# Antibody edits against a Muldoonvirus glutaredoxin

A tyrosine on a helix, surrounded by aromatic side chains of the antibody, is the most distinctive residue of this site on a Muldoonvirus glutaredoxin. The binder is an antibody Fv with a heavy and a light variable domain. All structures here are computer models, and every outcome is a prediction drawn from them, with nothing measured.

Target sequence: MIKVYGLPKRVENCYACKRTRQVLDALGVEYKYHEIYEMAGVISWKPGMRAVMQEARAVHGHSSVPLVYSGDTYVGGLRKLLEHLESLGYDTDI

Starting design: VH: QVQLVQSGAEVKKPGASVKVSCKASGYTGRFAFISWVRQAPGQGLEWMGWIDLGDGTTNYAQKLQGRVTMTTDTSTSTAYMELRSLRSDDTAVYYCARSADPVKLSKILWGRGTLVTVSS VL: DIQMTQSPSSVSASVGDRVTITCRASQGIDDDLAWYQQKPGKAPKLLIYAASRLRSGVPSRFSGSGSGTDFTLTISSLQPEDFATYYCQQYNDFKPTFGGGTKVEIK

A model of the two together, with the target as the first chain:
């Protein structure tokens, strides 16, 4: 199960987050998308999401979105996801 | 086999616009990004922008923001690059390049280039 | 934007020589660096991606190394067909930029 942590889907300035969902959808890969913030007038952390991002930074040096895991295994961002999927036999090059 | 076929050479006057096409013939995949790169005579390569052929998302070089428009026709697998308000220093060979993703270059394909000459 | 500084701008060499070309990024780009070869009148040809991975069909005399900000393309034994201009390109962000190029000329 792929887990993707990213900005709320309404935020147009996270192209990498959108592209990650597009790739997973197009390849038929099952995933869950976790929005890290709530956008209710102000930006605030969704419950538990600050801890997820803090752990990724502390353990993997990963402080950006998207943040991708395969099960409990750290994968990385978009480029690392594409490499991961290719190693599993998916055609990420057409 | 995928090939990129670009439109023919153009001669333009300063102040005009040019629209170069790039058709991805033989394309059967679900992912395609067309990058546009130009090269002035005797000069290096300059990235201009890219377009996602799937949803029309664009990203332009800051230097060209406001003068460039990249579009797509998904029914023909064709990308277009329009550069407006042409100046003599826009004289260049304009290349298109296709990749499955902007951060994945291993199978990138390049068009042959389109010479655009801007002279008074 | 991320600036790529490439050196030298040209090198004069003989067949059989070892040629080293460098590229420096204005900020860290991990290993998101590509090397291209371009001959007059032709489109660029990708040689190396991810700093050190050879594209299929590229001769093993080409090698790339580096990460972060400093990168090197090495041609271990220059062949007649290697006289060309070489460009680095970063693709760490979604606005990829090129180095200024290095022309490799026959001595």
């Amino acid at each position: 199960m792929i887990k993707v942590y990213g900005l709320p889907k309404r935020v147009e300035n996270c192209y990498a987050c959108k592209r990650t969902r597009q790739v997973l959808d197009a390849l038929g890969v099952e995933y869950k998308y976790h929005e890290i913030y709530e956008m209710a007038g102000v930006i605030s952390w969704k419950p538990g999401m600050r801890a997820v991002m803090q752990e990724a930074r502390a353990v993997h040096g990963h402080s950006s979105v998207p943040l991708v895991y395969s099960g409990d295994t750290y994968v990385g961002g978009l480029r690392k996801l594409l490499e991961h999927l290719e190693s599993l036999g998916y055609d990420t090059d057409i | 086999q995928v090939q990129l076929v670009q439109s023919g050479a153009e001669v333009k006057k300063p102040g005009a616009s040019v629209k170069v096409s790039c058709k991805a013939s033989g394309y059967t995949g679900r992912f395609a990004f067309i990058s546009w790169v130009r090269q002035a005579p005797g000069q290096g390569l300059e990235w201009m922008g890219w377009i996602d052929l799937g949803d029309g998302t664009t990203n332009y070089a800051q230097k060209l923001q406001g003068r460039v428009t990249m579009t797509t026709d998904t029914s023909t697998s064709t990308a277009y690059m329009e550069l407006r308000s042409l100046r003599s220093d826009d004289t260049a060979v304009y290349y298109c390049a296709r990749s499955a993703d902007p951060v994945k270059l291993s199978k990138i394909l390049w068009g042959r280039g389109t010479l655009v000459t801007v002279s008074s | 934007d991320i600036q790529m500084t490439q050196s030298p701008s040209s090198v004069s060499a003989s067949v059989g020589d070892r040629v080293t070309i460098t590229c420096r990024a204005s900020q860290g780009i991990d290993d998101d660096l590509a090397w291209y070869q371009q001959k007059p009148g032709k489109a660029p040809k990708l040689l190396i991606y991810a700093a050190s991975r050879l594209r299929s069909g590229v001769p093993s005399r080409f090698s790339g190394s580096g990460s972060g900000t400093d990168f090197t393309l090495t041609i271990s034994s220059l062949q007649p067909e290697d006289f060309a201009t070489y460009y680095c390109q970063q693709y760490n962000d979604f606005k990829p930029t090129f180095g200024g190029g290095t022309k490799v000329e026959i001595k």

Numbering runs sequentially along each chain. Binder residues are marked heavy or light, and unmarked residues belong to the target.

That tyrosine, Y15, shares a helix with K18 and R19. Another helix presents L78, R79, L82, E83 and E86, and an acidic tail runs from D91 to I94. The starting design is the current lead until another scores above it.

## Heavy K104W

The design with heavy K104W scores below the current lead. In CDR-H3, the lysine lies against L82 and forms salt bridges with E86 and D93. With tryptophan, the model cannot place the binder reliably, so there are no new contacts to read. In this setting, a larger neutral surface may not repay the lost charge pairs.

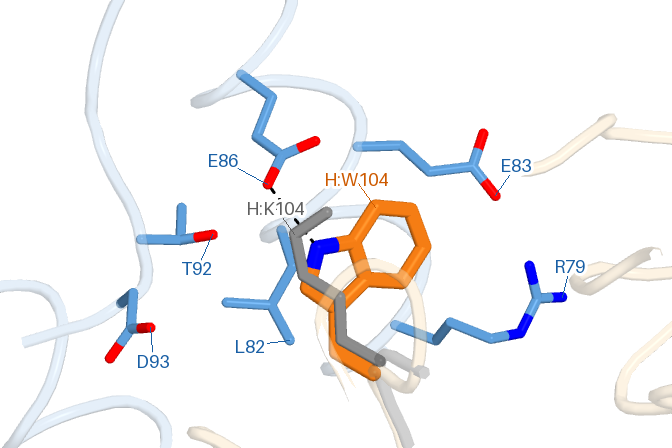
Heavy K104W near target L82, E86 and D93, with the old side chain gray, the new one orange and target residues blue. Each close-up shows one of several predicted models, with close polar atoms joined by dashes; some don't hold up in repeat predictions, and the text doesn't count them.

## Heavy G29Q/S106T

Heavy G29Q/S106T also scores below the lead. Heavy G29 in CDR-H1 only grazes I94, as heavy S106 in CDR-H3 does D93, and the edited complex has no dependable pose. Such faint contacts do not explain the drop, though both edits add bulk and could disturb their loops.

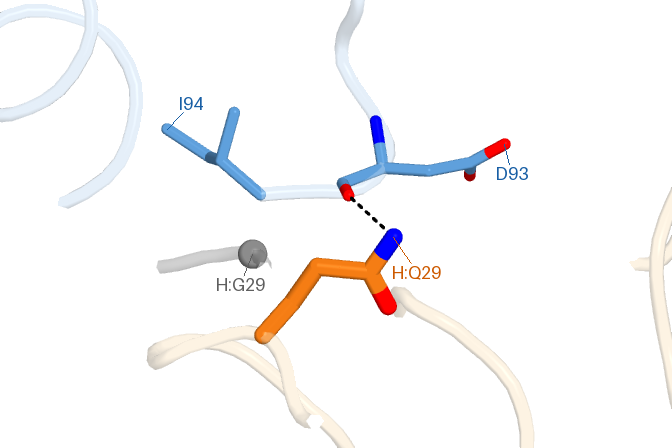
Heavy G29Q beside target D93 and I94.

## Heavy F33Q/W50G

With heavy F33Q/W50G, the score falls below the lead's. Heavy F33 in CDR-H1 rests against Y15 and R19, while heavy W50 in CDR-H2 also covers Y15. The new binding arrangement is uncertain. Removing both rings probably leaves the tyrosine too little nonpolar surface to lie on, but their separate roles are unresolved.

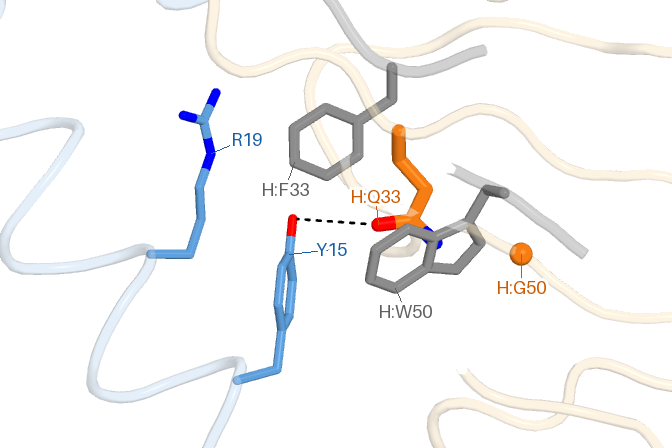
Heavy F33Q/W50G with target Y15 and R19.

## Heavy F33E/D52T

The heavy F33E/D52T design scores below the lead. It replaces a ring touching Y15 and R19 with an acid, and changes the CDR-H2 aspartate that hydrogen-bonds to Y15. No trustworthy pose emerges. A carboxylate may be costly to bury beside the tyrosine, or threonine may fail to reproduce the hydrogen bond.

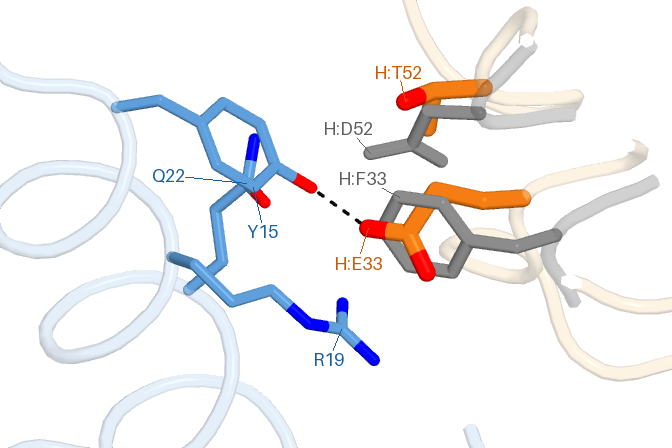
Heavy F33E/D52T near target Y15, R19 and Q22.

## Heavy T28G/F31L

Heavy T28G/F31L, both in CDR-H1, comes in below the lead. Heavy T28 has no lasting target contact, whereas heavy F31 lies across R19, V23 and A26. The model is unsure where the edited binder sits. Leucine may match this surface less well than a flat ring, or glycine may loosen the loop.

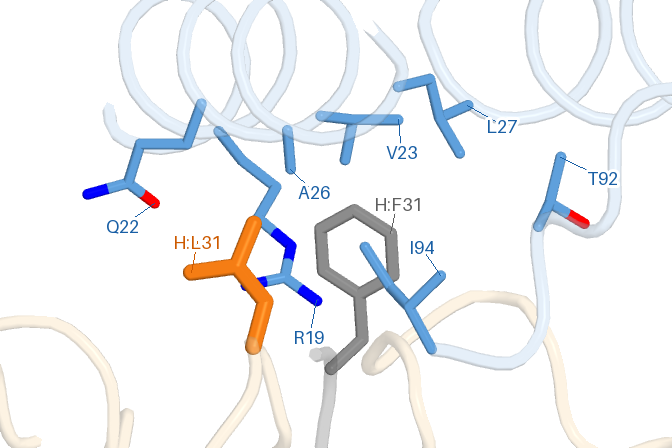
Heavy F31L near target R19, V23 and A26.

## Heavy D101Q/K107R

The CDR-H3 pair heavy D101Q/K107R scores above the current lead and replaces it. Heavy D101 has a salt bridge to R19 and touches L82. Glutamine keeps the L82 contact, hydrogen-bonds to R19 and also reaches the backbone of T92. At heavy 107, lysine merely touches D93, while arginine adds a salt bridge.

R19 finds a new acidic partner in heavy D52, although heavy F33 loses touch with R19 and heavy K104 with L82. A neutral amide plausibly suits a spot between a leucine and an acidic tail, and arginine complements that tail. Either edit could account for the gain.

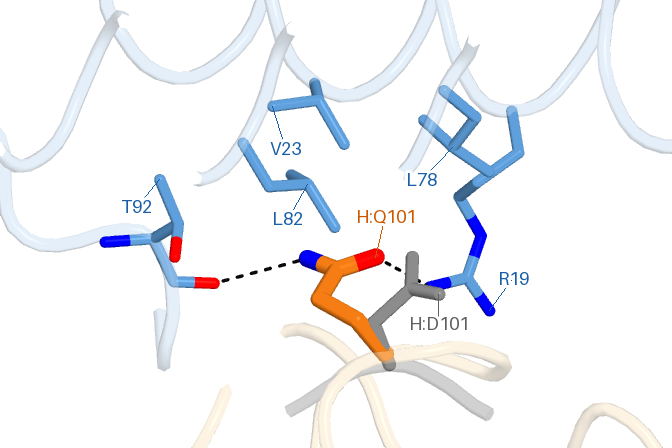
Heavy D101Q among target R19, L82 and T92.

## Heavy F31H/F33V/K104W

Heavy F31H/F33V/K104W scores above the lead, and all three edits carry forward. Heavy H31 gives up the phenylalanine's contacts with Q22, A26 and I94, but stays against R19 and hydrogen-bonds to it. Heavy V33 only brushes Y15. Heavy W104 trades the lysine's salt bridges to E86 and D93 for a broad contact across L82, E83, E86 and T92, keeping a hydrogen bond to T92.

Meanwhile heavy R30 and heavy R98 pair with D93, and the bridge from heavy D52 to R19 disappears. The same tryptophan scores below the starting design when introduced alone, so context matters. Perhaps it is affordable once arginines satisfy the tail, though the accompanying edits may themselves supply the gain.

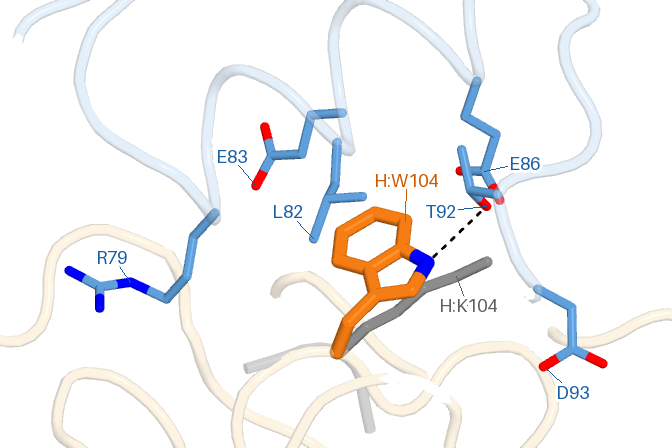
Heavy K104W with target L82, E83, E86, T92 and D93.

## Heavy Q101M/V103D

Heavy Q101M/V103D scores far below the lead. Heavy Q101 hydrogen-bonds to R19 and the I94 backbone, heavy V103 lies against R79, and the edited complex cannot be modelled with confidence. Methionine lacks the amide needed for those bonds. Aspartate might seem a good partner for R79, but it also brings charge close to the nonpolar L78 and L82. Either change could be costly.

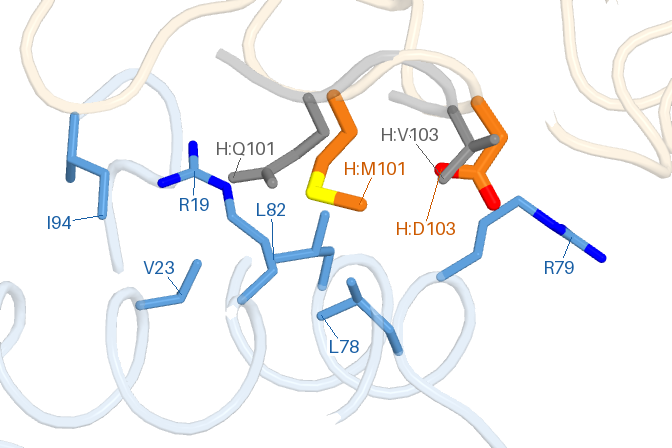
Heavy Q101M/V103D near target R19, L78, R79 and L82.

## Heavy H31Y/W104K

With heavy H31Y/W104K, the design lands far below the lead. Heavy Y31 touches R19, Q22 and I94 but lacks the histidine's hydrogen bond. Heavy K104 regains a salt bridge to D93 while giving up L82, E83 and the hydrogen bond to T92.

Heavy R30 loses D93 and light R53 loses its bridges to E83 and E86, although light D30 gains one to R79. The result supports heavy H31 and heavy W104 as a pair in this background, without showing which matters more.

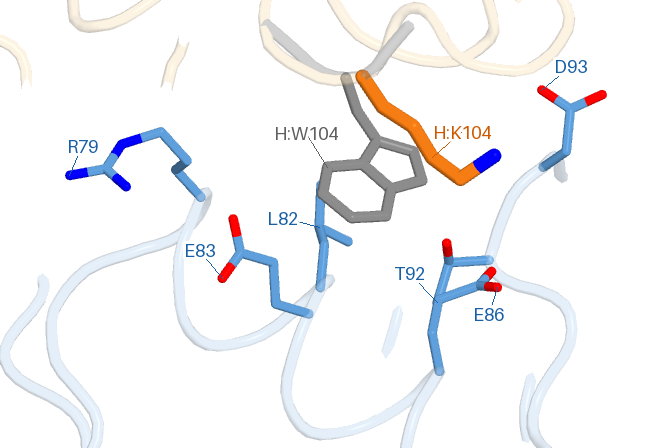
Heavy W104K near target L82, E83, E86 and D93.

## Heavy V33Y and light A50Y

Combining heavy V33Y with light A50Y gives a score far below the lead's. Heavy V33 just reaches Y15, and light A50 in CDR-L2 just reaches E83. With both tyrosines, no reliable pose is found. Crowding is a plausible cause, since a faint contact need not mean spare room. Heavy 33 holds a ring in the starting design, however, so size alone there is an incomplete explanation.

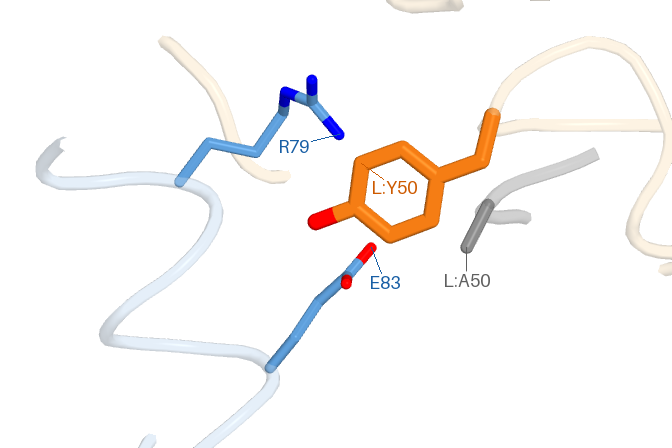
Light A50Y beside target R79 and E83.

## Heavy R107Y and light Y91A/N92S

Heavy R107Y with light Y91A/N92S scores far below the lead. Heavy R107 pairs with D91 and touches D93. In CDR-L3, light Y91 rests against R79 and the light N92 backbone hydrogen-bonds to it. None of the replacements keeps a steady contact, and the pose shifts, costing heavy H31 its side-chain hold on R19. Releasing the tail and R79 together probably removes support on separate sides of the site.

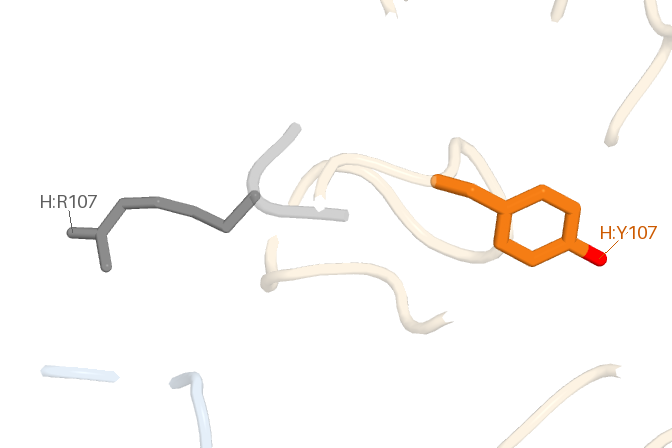
Heavy R107Y, with the old binder overlaid on the new pose and no target residue near enough to draw.

## Light D32T/N92I

Light D32T/N92I scores above the lead and takes its place. In CDR-L1, light D32 forms a salt bridge with R79 but also sits near the like-charged E83. Threonine still touches R79 without that repulsion, and light D30 and light D31 take over the charge pairing. Light I92 loses the backbone hydrogen bond to R79, and light R53 loses its bridge to E83.

Relief of the repulsion is a reasonable inference, though the isoleucine is never tested separately.

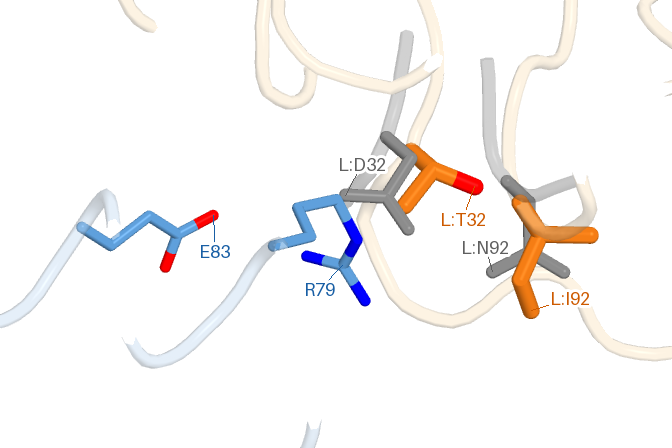
Light D32T/N92I with target R79 and E83.

## Heavy A32S

The single edit heavy A32S scores above the lead and is kept. Neither alanine nor serine at this CDR-H1 position makes a steady target contact. The bridge from light R53 to E83 returns, but on the other chain, so the contacts offer no direct explanation. The hydroxyl may help settle the loop.

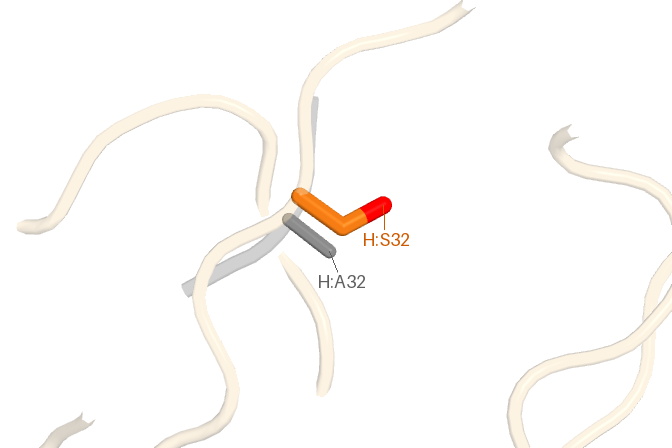
Heavy A32S, with no target residue close enough to draw.

## Heavy R30K and light Y49N

Heavy R30K with light Y49N scores below the lead. Heavy R30 bridges to D91 and hydrogen-bonds to the D93 backbone, whereas lysine only pairs with D93. The framework residue light Y49 skims E86, and asparagine loses that contact. Bridges from light D31 to K80 and from light R53 to E83 also vanish. Arginine's branched head may hold the tail better, but the light edit could be responsible too.

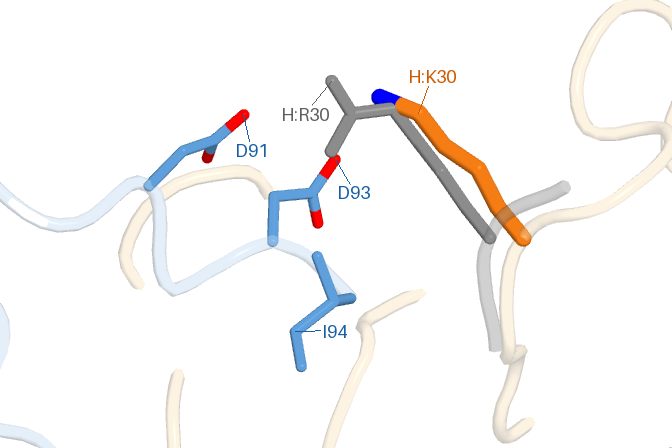
Heavy R30K near target D91, D93 and I94.

## Heavy R30T/D55G

The heavy R30T/D55G design scores below the lead. Heavy T30 gives up the arginine's bonds and only brushes D93, while heavy G55 in CDR-H2 abandons the salt bridge to K18. Light R53 again loses E83. Both edits remove a complementary charge, which probably explains the drop, though their shares are unknown.

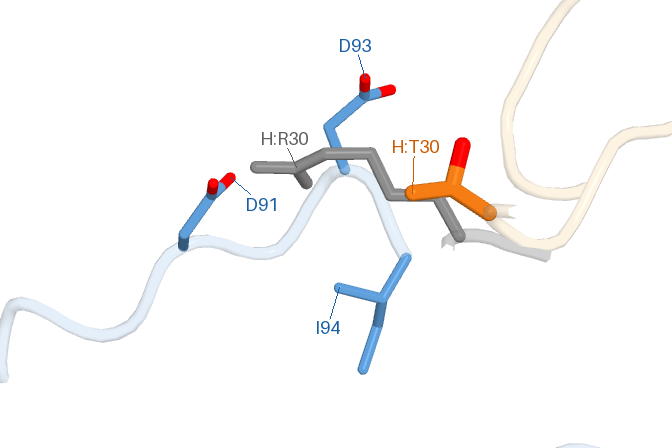
Heavy R30T near target D91, D93 and I94.

## The resulting design

The best design carries heavy F31H/A32S/F33V/D101Q/K104W/K107R and light D32T/N92I. It scores far above the starting design, and its interface is modelled with confidence.

Final design: VH: QVQLVQSGAEVKKPGASVKVSCKASGYTGRHSVISWVRQAPGQGLEWMGWIDLGDGTTNYAQKLQGRVTMTTDTSTSTAYMELRSLRSDDTAVYYCARSAQPVWLSRILWGRGTLVTVSS VL: DIQMTQSPSSVSASVGDRVTITCRASQGIDDTLAWYQQKPGKAPKLLIYAASRLRSGVPSRFSGSGSGTDFTLTISSLQPEDFATYYCQQYIDFKPTFGGGTKVEIK

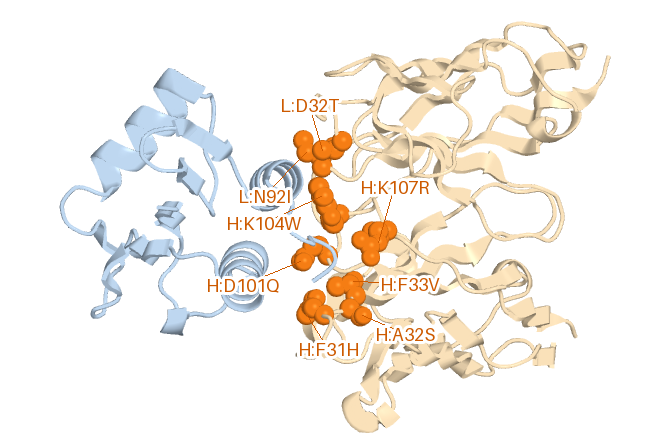
The whole final complex, with the target pale blue, the binder pale orange and side chains that differ from the start as orange spheres.

## What this target wants

Most edits come in groups, so these preferences describe combinations. Around Y15, the predictions favor aromatic cover from heavy W50 and light F94, a hydrogen bond from heavy D52 and a compact valine at heavy 33. Nearby, K18 pairs with an acid at heavy 55, while R19 takes hydrogen bonds from histidine at heavy 31 and glutamine at heavy 101. Serine is favored at heavy 32 despite making no contact.

At the acidic tail, the models favor arginines at heavy 30, 98 and 107. With those present, tryptophan at heavy 104 spreads over L82 and its neighbors, beside nonpolar heavy V103 on L78. The mixed charges of that helix suit light D31 facing R79 and K80, light R53 facing E83 and E86, and neutral light T32 and light Y91 against R79.

The predictions argue against stripping the rings around Y15, removing the tail's arginine partners, placing an acid that meets E83 as well as R79 at light 32, and filling faint contacts with bulky side chains on the assumption that there is room.